Scientist: The target is a sigma-70 family RNA polymerase sigma factor from Lachnospiraceae: MGNNKEIQRQQYNRTVTMLKQYRDAQFFIQHTTDEESRQRTEAAVQHITAALEEIQRRRQQAEREEEYTALHMYYMQGYTYEQIEKELNTGKDTPRRWITAAVKELAVMVYGIE

The starting antibody Fv is: VH: QVQLVQSGAEVKKPGSSVKVSCKASGGALIYFPHSWVRQAPGQGLEWMGWIKLLFDKINYAQKFQGRVIITADESSNTAYMELNSLKSEDTAVYYCAKELSFGSDSGKSSHTGALDIWGQGTMVTVSS VL: DIVLTQTPLSLPVSLGDQASISCRSSQSLLNSDGDNLLHWYLQKPGQSPKLLIYKASNRFSGVPDRFSGSGSGTDFTLKISRVEAEDLGVYFCSQGVTRSQITFGAGTKLELK

Folding the sequences together gives this model.
């Protein structure tokens, strides 16, 4: 029970790291001369890309597009939570809750269930 | 604050096409639904369609389906509306407008259909 | 298709009067959240429309408090408590309850007697 929660926290944190490094990983793929490292990085980027597309689809189908917009603003464009609150006219802490929930879903898509 | 600036007035012959641009500043176009609305002289407002660039979604009013093409370019932060096979009845002011985003913690619906920022309008005159 | 019917189409007033404009919808404008997706715009001569009221009763930023919106479902009202010269122009209601279209009422021209 407690061991599974620690694994989930670690998987969540790894997912956050991947999202923060997503743009730099794409740059590495385009410019590296190390073919083995490039292939490993490409596989990881493709996996997280597919997971992001699935999150986008889920939020569109649920008519909650702003949840995906907030995720994209935060991780892809570097907006702060306060900027997202203003841009999307949300309540306090709403973008943080949306983004946290989305990353938990992504972590499952990338690492599975334990 | 977001601002929308449109291309200048155009005079066109029947059967030709027009492409109106709408450049956004103060905000990223990718994050807002952008609508096109026209107004013939002395007439009311007529919605033509919207684009949601982040989601690669476009929706056209049925009246304009097949004649209107709405596009956007993220790198230039500009939306476009092209209207083909122009007739004199297409003489109008064409507006771009962004939709007000409103997120609810309940997470049900965020789409309001309210157009909070409008461009200055582009007069398109179709005459021989 | 949702049809919005505005009344009156022309509303002559004197400055300082109260004005009231009606918008009736052929279908309910409530969304799944219980919000009424009915909006009000003012278009002054030679200008773009400006948003006044969104979701039936919420004043948009910078809109004076003499403007108020009310109503629910199919019947909506815009009121101006004391008409000023800058309030003259054409008022439009619009709906956004469907994700696939926006429609507008025909407009109500607020003009001096």
């Amino acid at each position: 029970m407690g061991n599974n929660k620690e694994i989930q926290r670690q998987q969540y944190n790894r997912t956050v790291t991947m999202l923060k490094q997503y743009r730099d990983a794409q740059f590495f793929i385009q410019h590296t001369t190390d073919e083995e490292s490039r292939q490993r990085t490409e596989a990881a980027v493709q996996h997280i890309t597919a997971a992001l597309e699935e999150i986008q689809r889920r939020r569109q189908q649920a008519e909650r597009e702003e949840e995906y917009t907030a995720l994209h603003m935060y991780y892809m464009q570097g907006y702060t939570y306060e900027q997202i609150e203003k841009e999307l006219n949300t309540g306090k802490d709403t973008p943080r809750r949306w983004i946290t929930a989305a990353v938990k879903e992504l972590a499952v898509m990338v690492y599975g269930i334990e | 604050q977001v601002q929308l600036v449109q291309s200048g007035a155009e005079v066109k012959k029947p059967g030709s096409s027009v492409k109106v641009s709408c450049k956004a500043s103060g905000g990223a176009l990718i994050y807002f639904p952008h609508s096109w609305v026209r107004q013939a002289p002395g007439q009311g407002l007529e919605w033509m369609g919207w684009i949601k660039l982040l989601f690669d979604k476009i929706n056209y009013a049925q009246k304009f389906q097949g004649r209107v093409i709405i596009t956007a370019d993220e790198s230039s932060n500009t939306a476009y509306m092209e209207l083909n096979s122009l007739k004199s009845e297409d003489t109008a002011v064409y507006y771009c407008a962004k939709e007000l985003s409103f997120g609810s913690d309940s997470g049900k619906s965020s789409h309001t259909g309210a157009l909070d920022i409008w461009g200055q309008g582009t007069m398109v005159t179709v005459s021989s | 298709d949702i049809v919005l019917t505005q009344t009156p189409l022309s509303l002559p007033v004197s400055l300082g009067d109260q004005a009231s404009i009606s918008c009736r919808s052929s279908q309910s404008l409530l969304n799944s959240d219980g919000d009424n997706l009915l909006h009000w715009y003012l278009q002054k001569p030679g200008q773009s429309p400006k948003l006044l009221i969104y979701k039936a009763s919420n004043r948009f930023s910078g809109v004076p408090d003499r403007f108020s919106g009310s109503g629910s479902g199919t019947d909506f009202t815009l009121k101006i408590s004391r008409v000023e010269a800058e309030d003259l122009g054409v008022y439009f209601c619009s709906q956004g309850v469907t994700r696939s279209q926006i429609t507008f009422g025909a407009g109500t021209k607020l003009e001096l007697k």

With each chain numbered sequentially, how does it sit?

Colleague: Every structure and outcome here is a computed prediction, untested by experiment. VH dominates the interface. In CDR-H1, VH Y31 lies against a largely helical stretch of the target, from T69 to Y79. In CDR-H2, VH K52, L54 and F55 meet the target between Q56 and H72. CDR-H3 reaches target L88, N89 and R97.

Scientist: VH F55 rests against target Q56, Q60, E65 and Y68. Is the F55P variant a stronger or weaker binder than the starting design, our reference?

Colleague: Weaker, by prediction, and its placement is uncertain. Proline removes the aromatic surface and constrains the backbone, and either could unsettle CDR-H2.

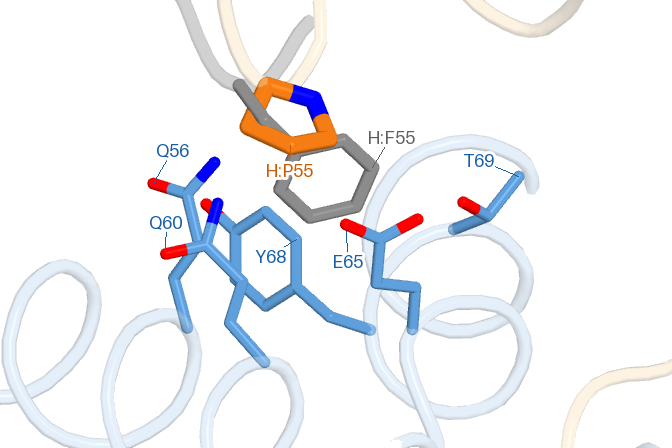
VH F55P near target Q56, Q60, E65 and Y68, with the old side chain gray, the new one orange and target residues blue. Only one of the repeated predictions is pictured each time, with dashes for its possible hydrogen bonds; a bond that most other predictions lack is treated as absent in the text.

Scientist: VH Y31 contacts target T69, H72, M73, Q77 and Y79, hydrogen-bonding to H72. VH K52 forms a salt bridge with target E65, and VL R99 grazes E63. Is binding worse or better with VH Y31W + VH K52S + VL R99Y?

Colleague: Much worse in the model, with no reliable pose. Removing positive charges beside target glutamates may hurt, but these swaps can't be judged separately here.

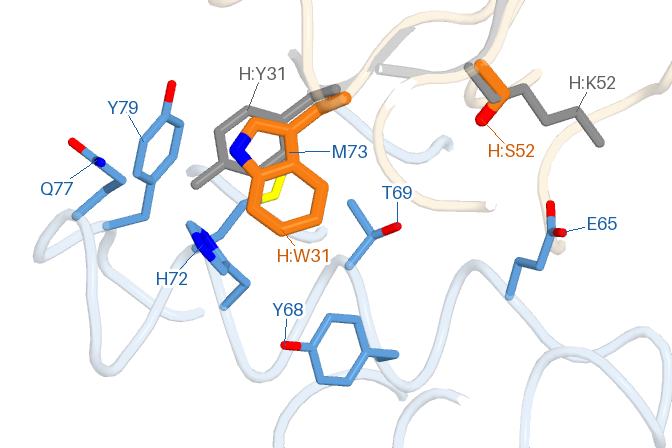
VH Y31W + K52S, overlaid on the earlier design's pose, near target E65, T69, H72 and Y79.

Scientist: Evaluate VH F55M, which replaces the ring lying against target Q56, Q60, E65 and Y68.

Colleague: It probably underperforms the reference. Methionine reaches the same residues, and its backbone hydrogen-bonds to target Q60. A flat, rigid ring may suit this surface better than a flexible chain.

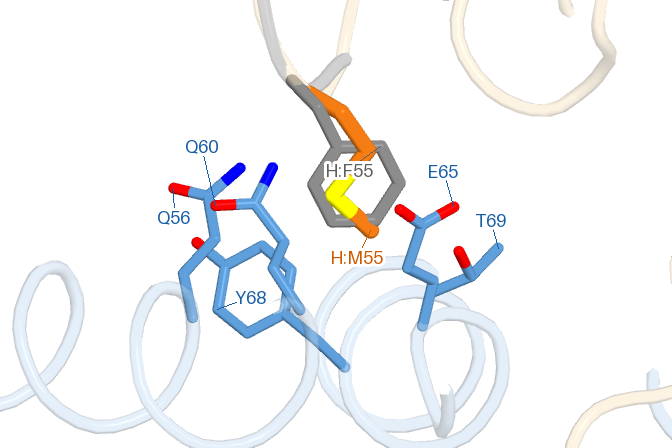
VH F55M beside target Q56, Q60, E65 and Y68.

Scientist: VH F32, in CDR-H1, only brushes target E87. Which binds more strongly, F32H or the reference?

Colleague: The variant is predicted to, and becomes the reference. Histidine rests against target E87 and hydrogen-bonds to it. A polar ring likely suits a carboxylate better than phenylalanine, which has no side-chain donor.

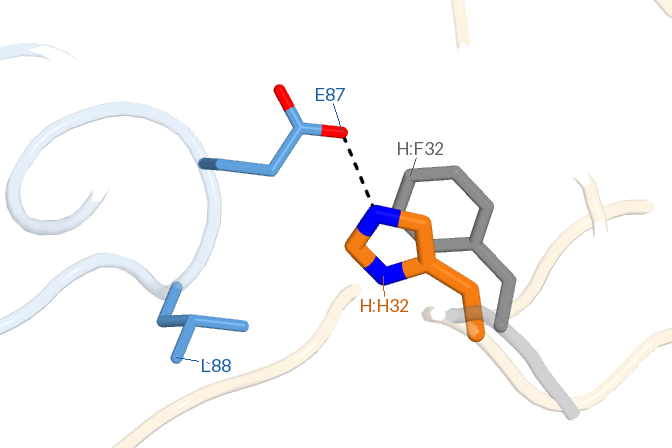
VH F32H beside target E87 and L88.

Scientist: VH P33 has no lasting target contact. In CDR-H3, VH L100 skims target N89, while VH S101 touches L88 and makes a backbone hydrogen bond to N89. Is P33I + L100I + S101T stronger or weaker?

Colleague: Stronger, as computed, so all three carry forward. The isoleucines add no contacts. VH T101 keeps serine's interactions and also touches target E66, which now forms a salt bridge with VH K52. Branched side chains may steady the loops, though no swap can claim the gain alone.

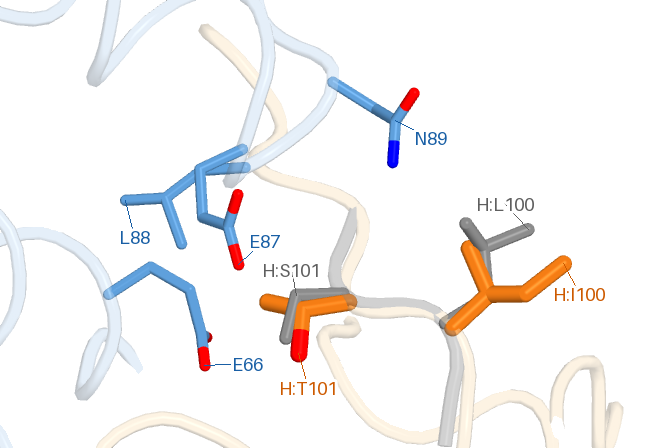
VH S101T + L100I near target E66, L88 and N89.

Scientist: VH H32 hydrogen-bonds to target E87. VH L54 nestles against target Y68, T69 and H72, its backbone bonding to Q56, and VH K57 pairs with E65. Is binding worse or better with H32R + L54F + K57R?

Colleague: Predicted binding is far worse. Both arginines form salt bridges with those glutamates, but VH F54 lacks the Q56 bond. VH Y31 also loses target Y79, and VH F55 loses Y68. The bulkier phenylalanine may displace its neighbors.

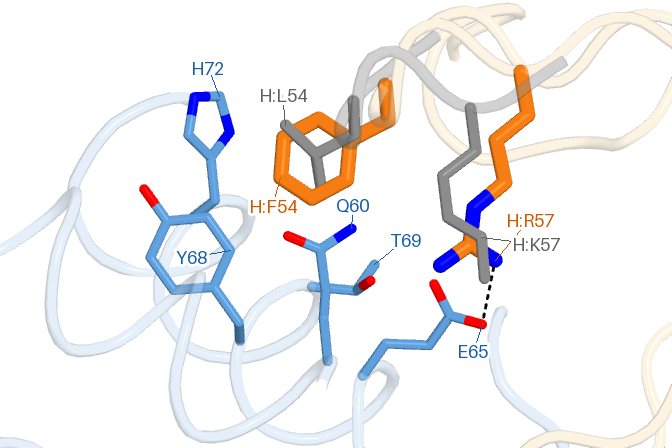
VH L54F + K57R near target E65, Y68, T69 and H72.

Scientist: Evaluate VH L54N + G103S + S104G. Leucine again lies against target Y68, T69 and H72. In CDR-H3, the glycine bonds backbone to backbone with target L88, and the serine brushes W98.

Colleague: It probably underperforms the reference by a wide margin. VH S103 adds contact with target E66, L88 and W98, and VH G104 bonds to N89's backbone. VH N54 hydrogen-bonds to target T69 but gives up leucine's packing, a loss that may outweigh the gains.

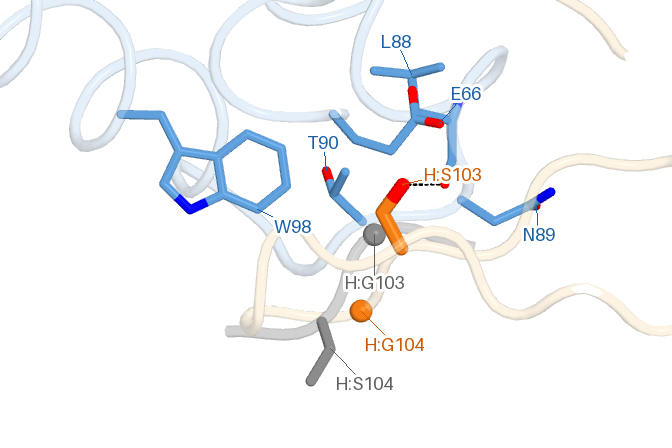
VH G103S + S104G near target E66, L88, N89 and W98.

Scientist: Besides VH L54 in that patch, VH F102 leans on target N89 and VH S109 grazes E63. How does L54Y + F102Y + S109L rank against the reference?

Colleague: The reference is expected to bind much more strongly, and the variant has no dependable pose. Every variant replacing VH L54 has fared badly, suggesting leucine fits well, but each includes other swaps.

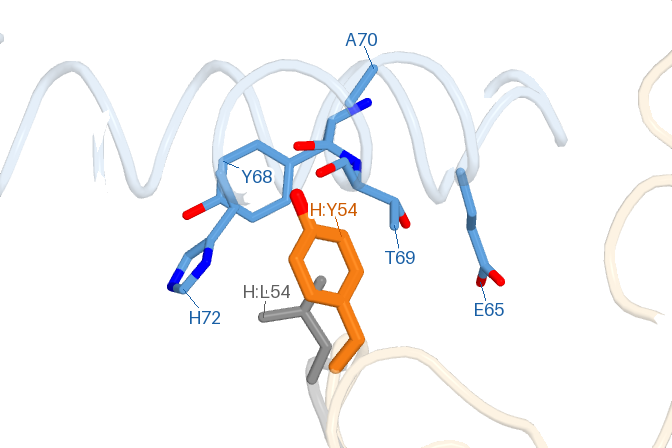
VH L54Y, overlaid on the earlier design's pose, near target Y68, T69 and H72.

Scientist: VH Y31 hydrogen-bonds to target H72, VH F55 covers the Q56 to Y68 patch, and VH F102 touches N89. Is Y31F + F55Q + F102L stronger or weaker?

Colleague: Much weaker, the model says. VH F31 loses target H72 altogether. VH Q55 retains only E65, though it adds a hydrogen bond to T69. VH L102 still touches N89, while VH K52 loses E66. The missing hydroxyl and the lost ring at 55 are both plausible causes.

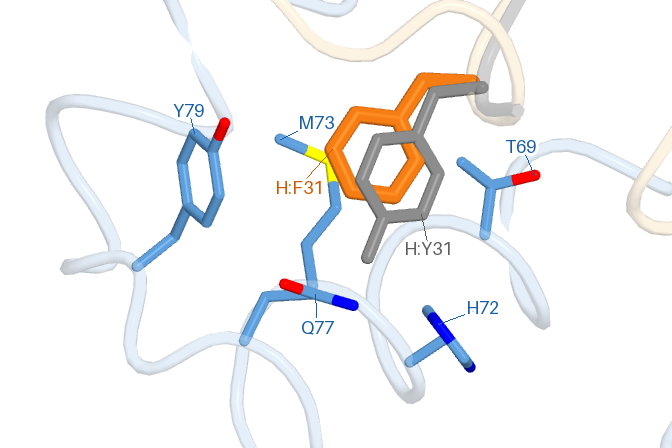
VH Y31F beside target T69, H72, M73, Q77 and Y79.

Scientist: VH K52 bridges to target E65 and E66. Is binding worse or better with K52G?

Colleague: Far worse, by prediction. Glycine makes no persistent target contact. This lone swap suggests the acidic patch needs lysine's charge and reach, although glycine could also loosen the loop.

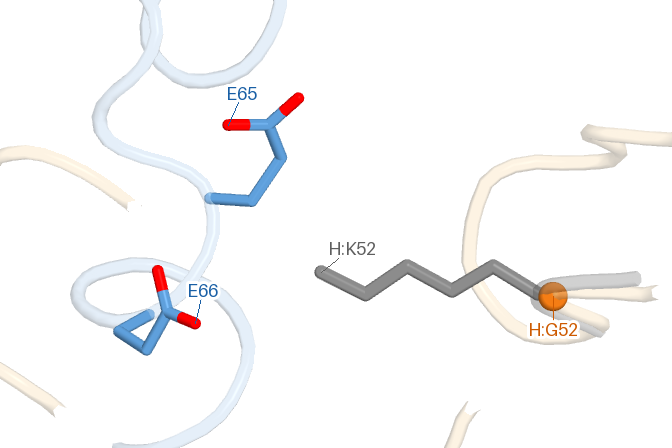
VH K52G beside target E65 and E66.

Scientist: Evaluate VH G103L, where glycine makes that backbone bond with target L88.

Colleague: It probably falls far below the reference. Leucine reaches target E66, T90 and W98, but the bond disappears and VH T101 loses L88. Elsewhere, VH Y31 gains hydrogen bonds to the target backbone and framework VH E74 pairs with target R23. Leucine may be too long, shifting the fit.

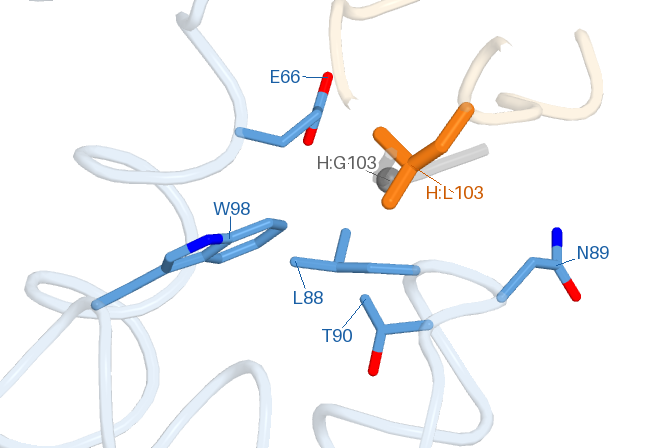
VH G103L among target E66, L88, T90 and W98.

Scientist: VH Y31 spans target T69 to Y79 and bonds to H72. Which binds more strongly, Y31W alone or the reference?

Colleague: Neither; they look equivalent in the model, so tyrosine stays. Tryptophan covers the same residues, adds target E87 and hydrogen-bonds to Y79 instead of H72. Either large ring with a donor seems acceptable, which points to VH K52S or VL R99Y in the earlier combination.

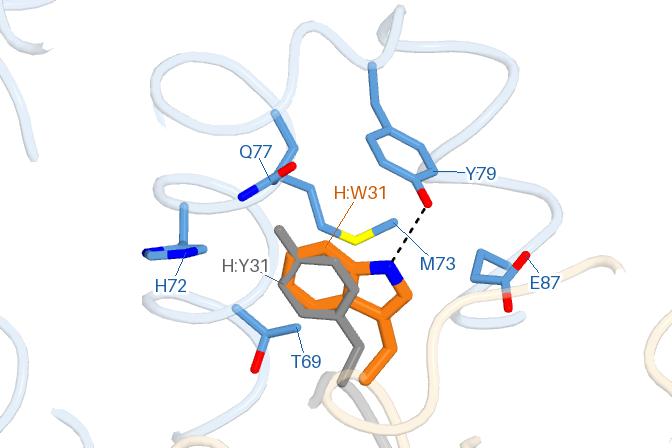
VH Y31W beside target H72, M73, Y79 and E87.

Scientist: VH K57 pairs with target E65, VH G103 bonds to L88, and VH D105 no longer holds a steady contact. Is K57R + G103I + D105E stronger or weaker?

Colleague: Neither; it's predicted to be about on par, and the reference stays. Arginine keeps the salt bridge, and glutamate finds no partner. Isoleucine trades the L88 bond for contact with target E66 and W98. VH S109 bonds to target E65's backbone, but VH F102 loses N89. Gains and losses may cancel.

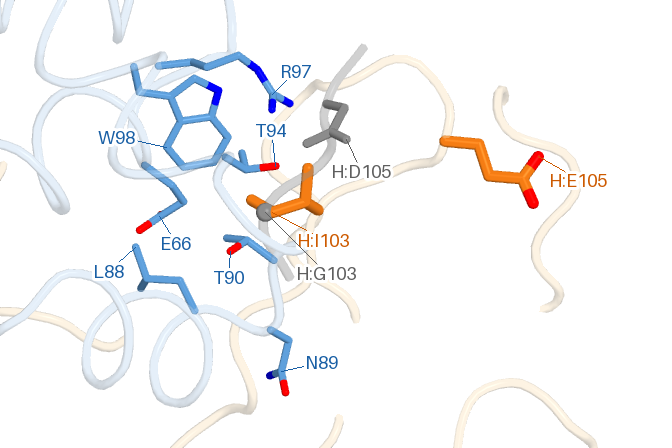
VH G103I + D105E near target E66, L88, R97 and W98.

Scientist: Is binding worse or better with VH G103V, again replacing the glycine bonded to target L88?

Colleague: Better, as modelled, making this the reference. Valine fits against target E66, L88, T90 and W98, even though the L88 bond goes, as does VH L54's bond to Q56. Being shorter than leucine, it seems to fill the space without crowding it.

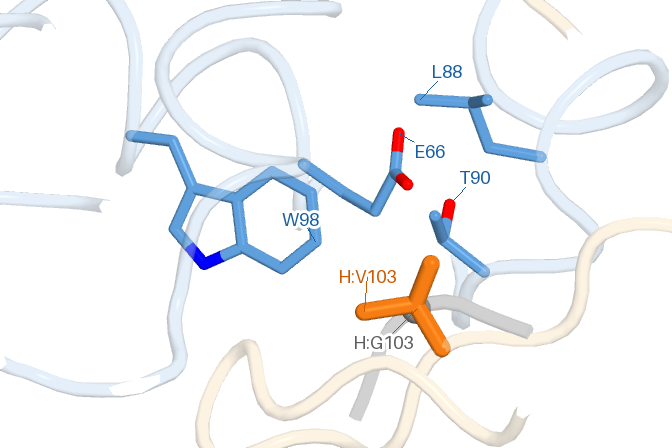
VH G103V among target E66, L88, T90 and W98.

Scientist: VH F55 rests on the Q56 to Y68 patch, VH F102 on target N89, and VH G107 lightly meets E63, R64, E67 and W98. Evaluate F55L + F102H + G107P.

Colleague: It probably underperforms the reference badly, and its position on the target is unresolved. Losing the ring at 55 fits earlier results, and proline may distort CDR-H3, but the cause remains uncertain.

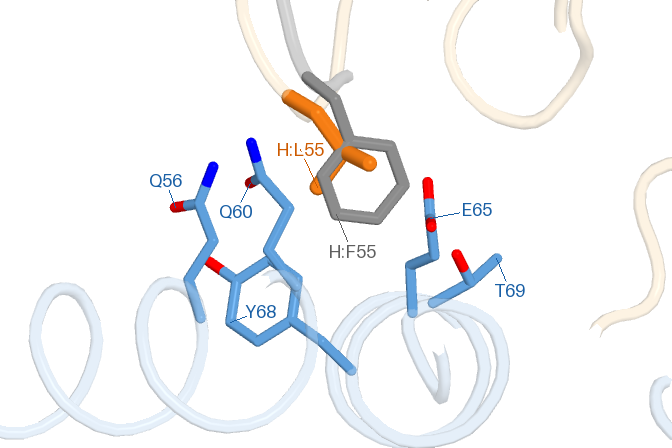
VH F55L near target Q56, Q60, E65 and Y68.

Scientist: VH A28, in CDR-H1, skims target Y79. VH V103 sits among E66, L88, T90 and W98, and VH S110 has no regular contact. How does A28S + V103A + S110I rank against the reference?

Colleague: The variant appears stronger in the prediction and replaces it. VH S28 makes a backbone hydrogen bond to target Y79. VH A103 keeps E66 and W98 and restores the L88 bond, while VH I110 has no stable partner. VH L54 regains Q56, and VH G107 bonds to the backbone of E65 and E66. Against that, VH K52 and K57 lose E65, and VH T101 loses E66. CDR-H3 may sit closer, but the credit can't be divided.

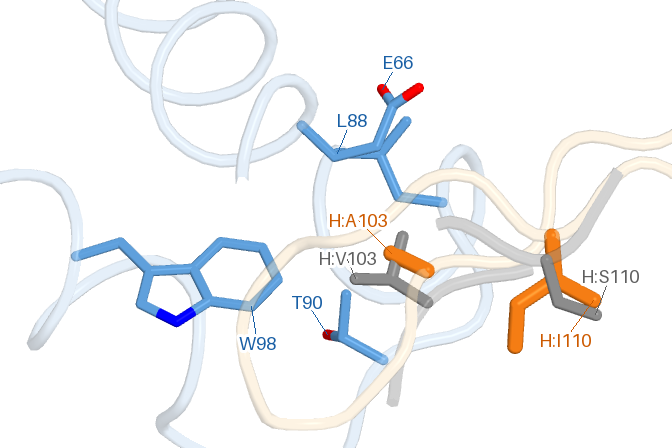
VH V103A + S110I near target E66, L88, T90 and W98.

Scientist: Which design is best overall?

Colleague: That one, with VH A28S + F32H + P33I + L100I + S101T + G103A + S110I. It is predicted to bind far better than the start, with a confidently modelled interface: VH: QVQLVQSGAEVKKPGSSVKVSCKASGGSLIYHIHSWVRQAPGQGLEWMGWIKLLFDKINYAQKFQGRVIITADESSNTAYMELNSLKSEDTAVYYCAKEITFASDSGKSIHTGALDIWGQGTMVTVSS VL: DIVLTQTPLSLPVSLGDQASISCRSSQSLLNSDGDNLLHWYLQKPGQSPKLLIYKASNRFSGVPDRFSGSGSGTDFTLKISRVEAEDLGVYFCSQGVTRSQITFGAGTKLELK

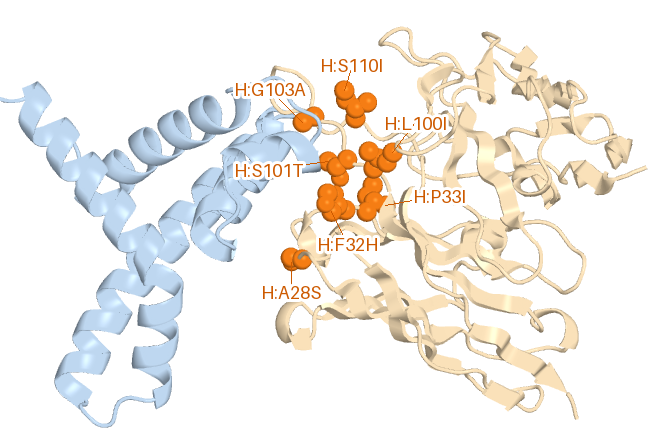
The whole final complex, with the target pale blue, the binder pale orange and side chains that differ from the start as orange spheres.

Scientist: So what does this target want from a binder?

Colleague: The predictions favor a large aromatic with a hydrogen-bond donor at VH 31, facing target T69 to Y79, and histidine at VH 32 for E87. They favor phenylalanine at VH 55 and, less certainly, leucine at VH 54 against the Y68 helix. Acidic E63, E65 and E66 suit positive or polar partners, here VH K52, K108 and S109 and the backbone of G107. VH T101 and F102 hold the target's L88 and N89, and VH 103 does best with a compact nonpolar side chain, valine or alanine, beside W98.

They argue against stripping the lysine from VH 52, replacing the ring at VH 55 or putting leucine at VH 103. Extra hydrogen bonds and salt bridges don't guarantee a predicted gain, especially when existing packing is lost.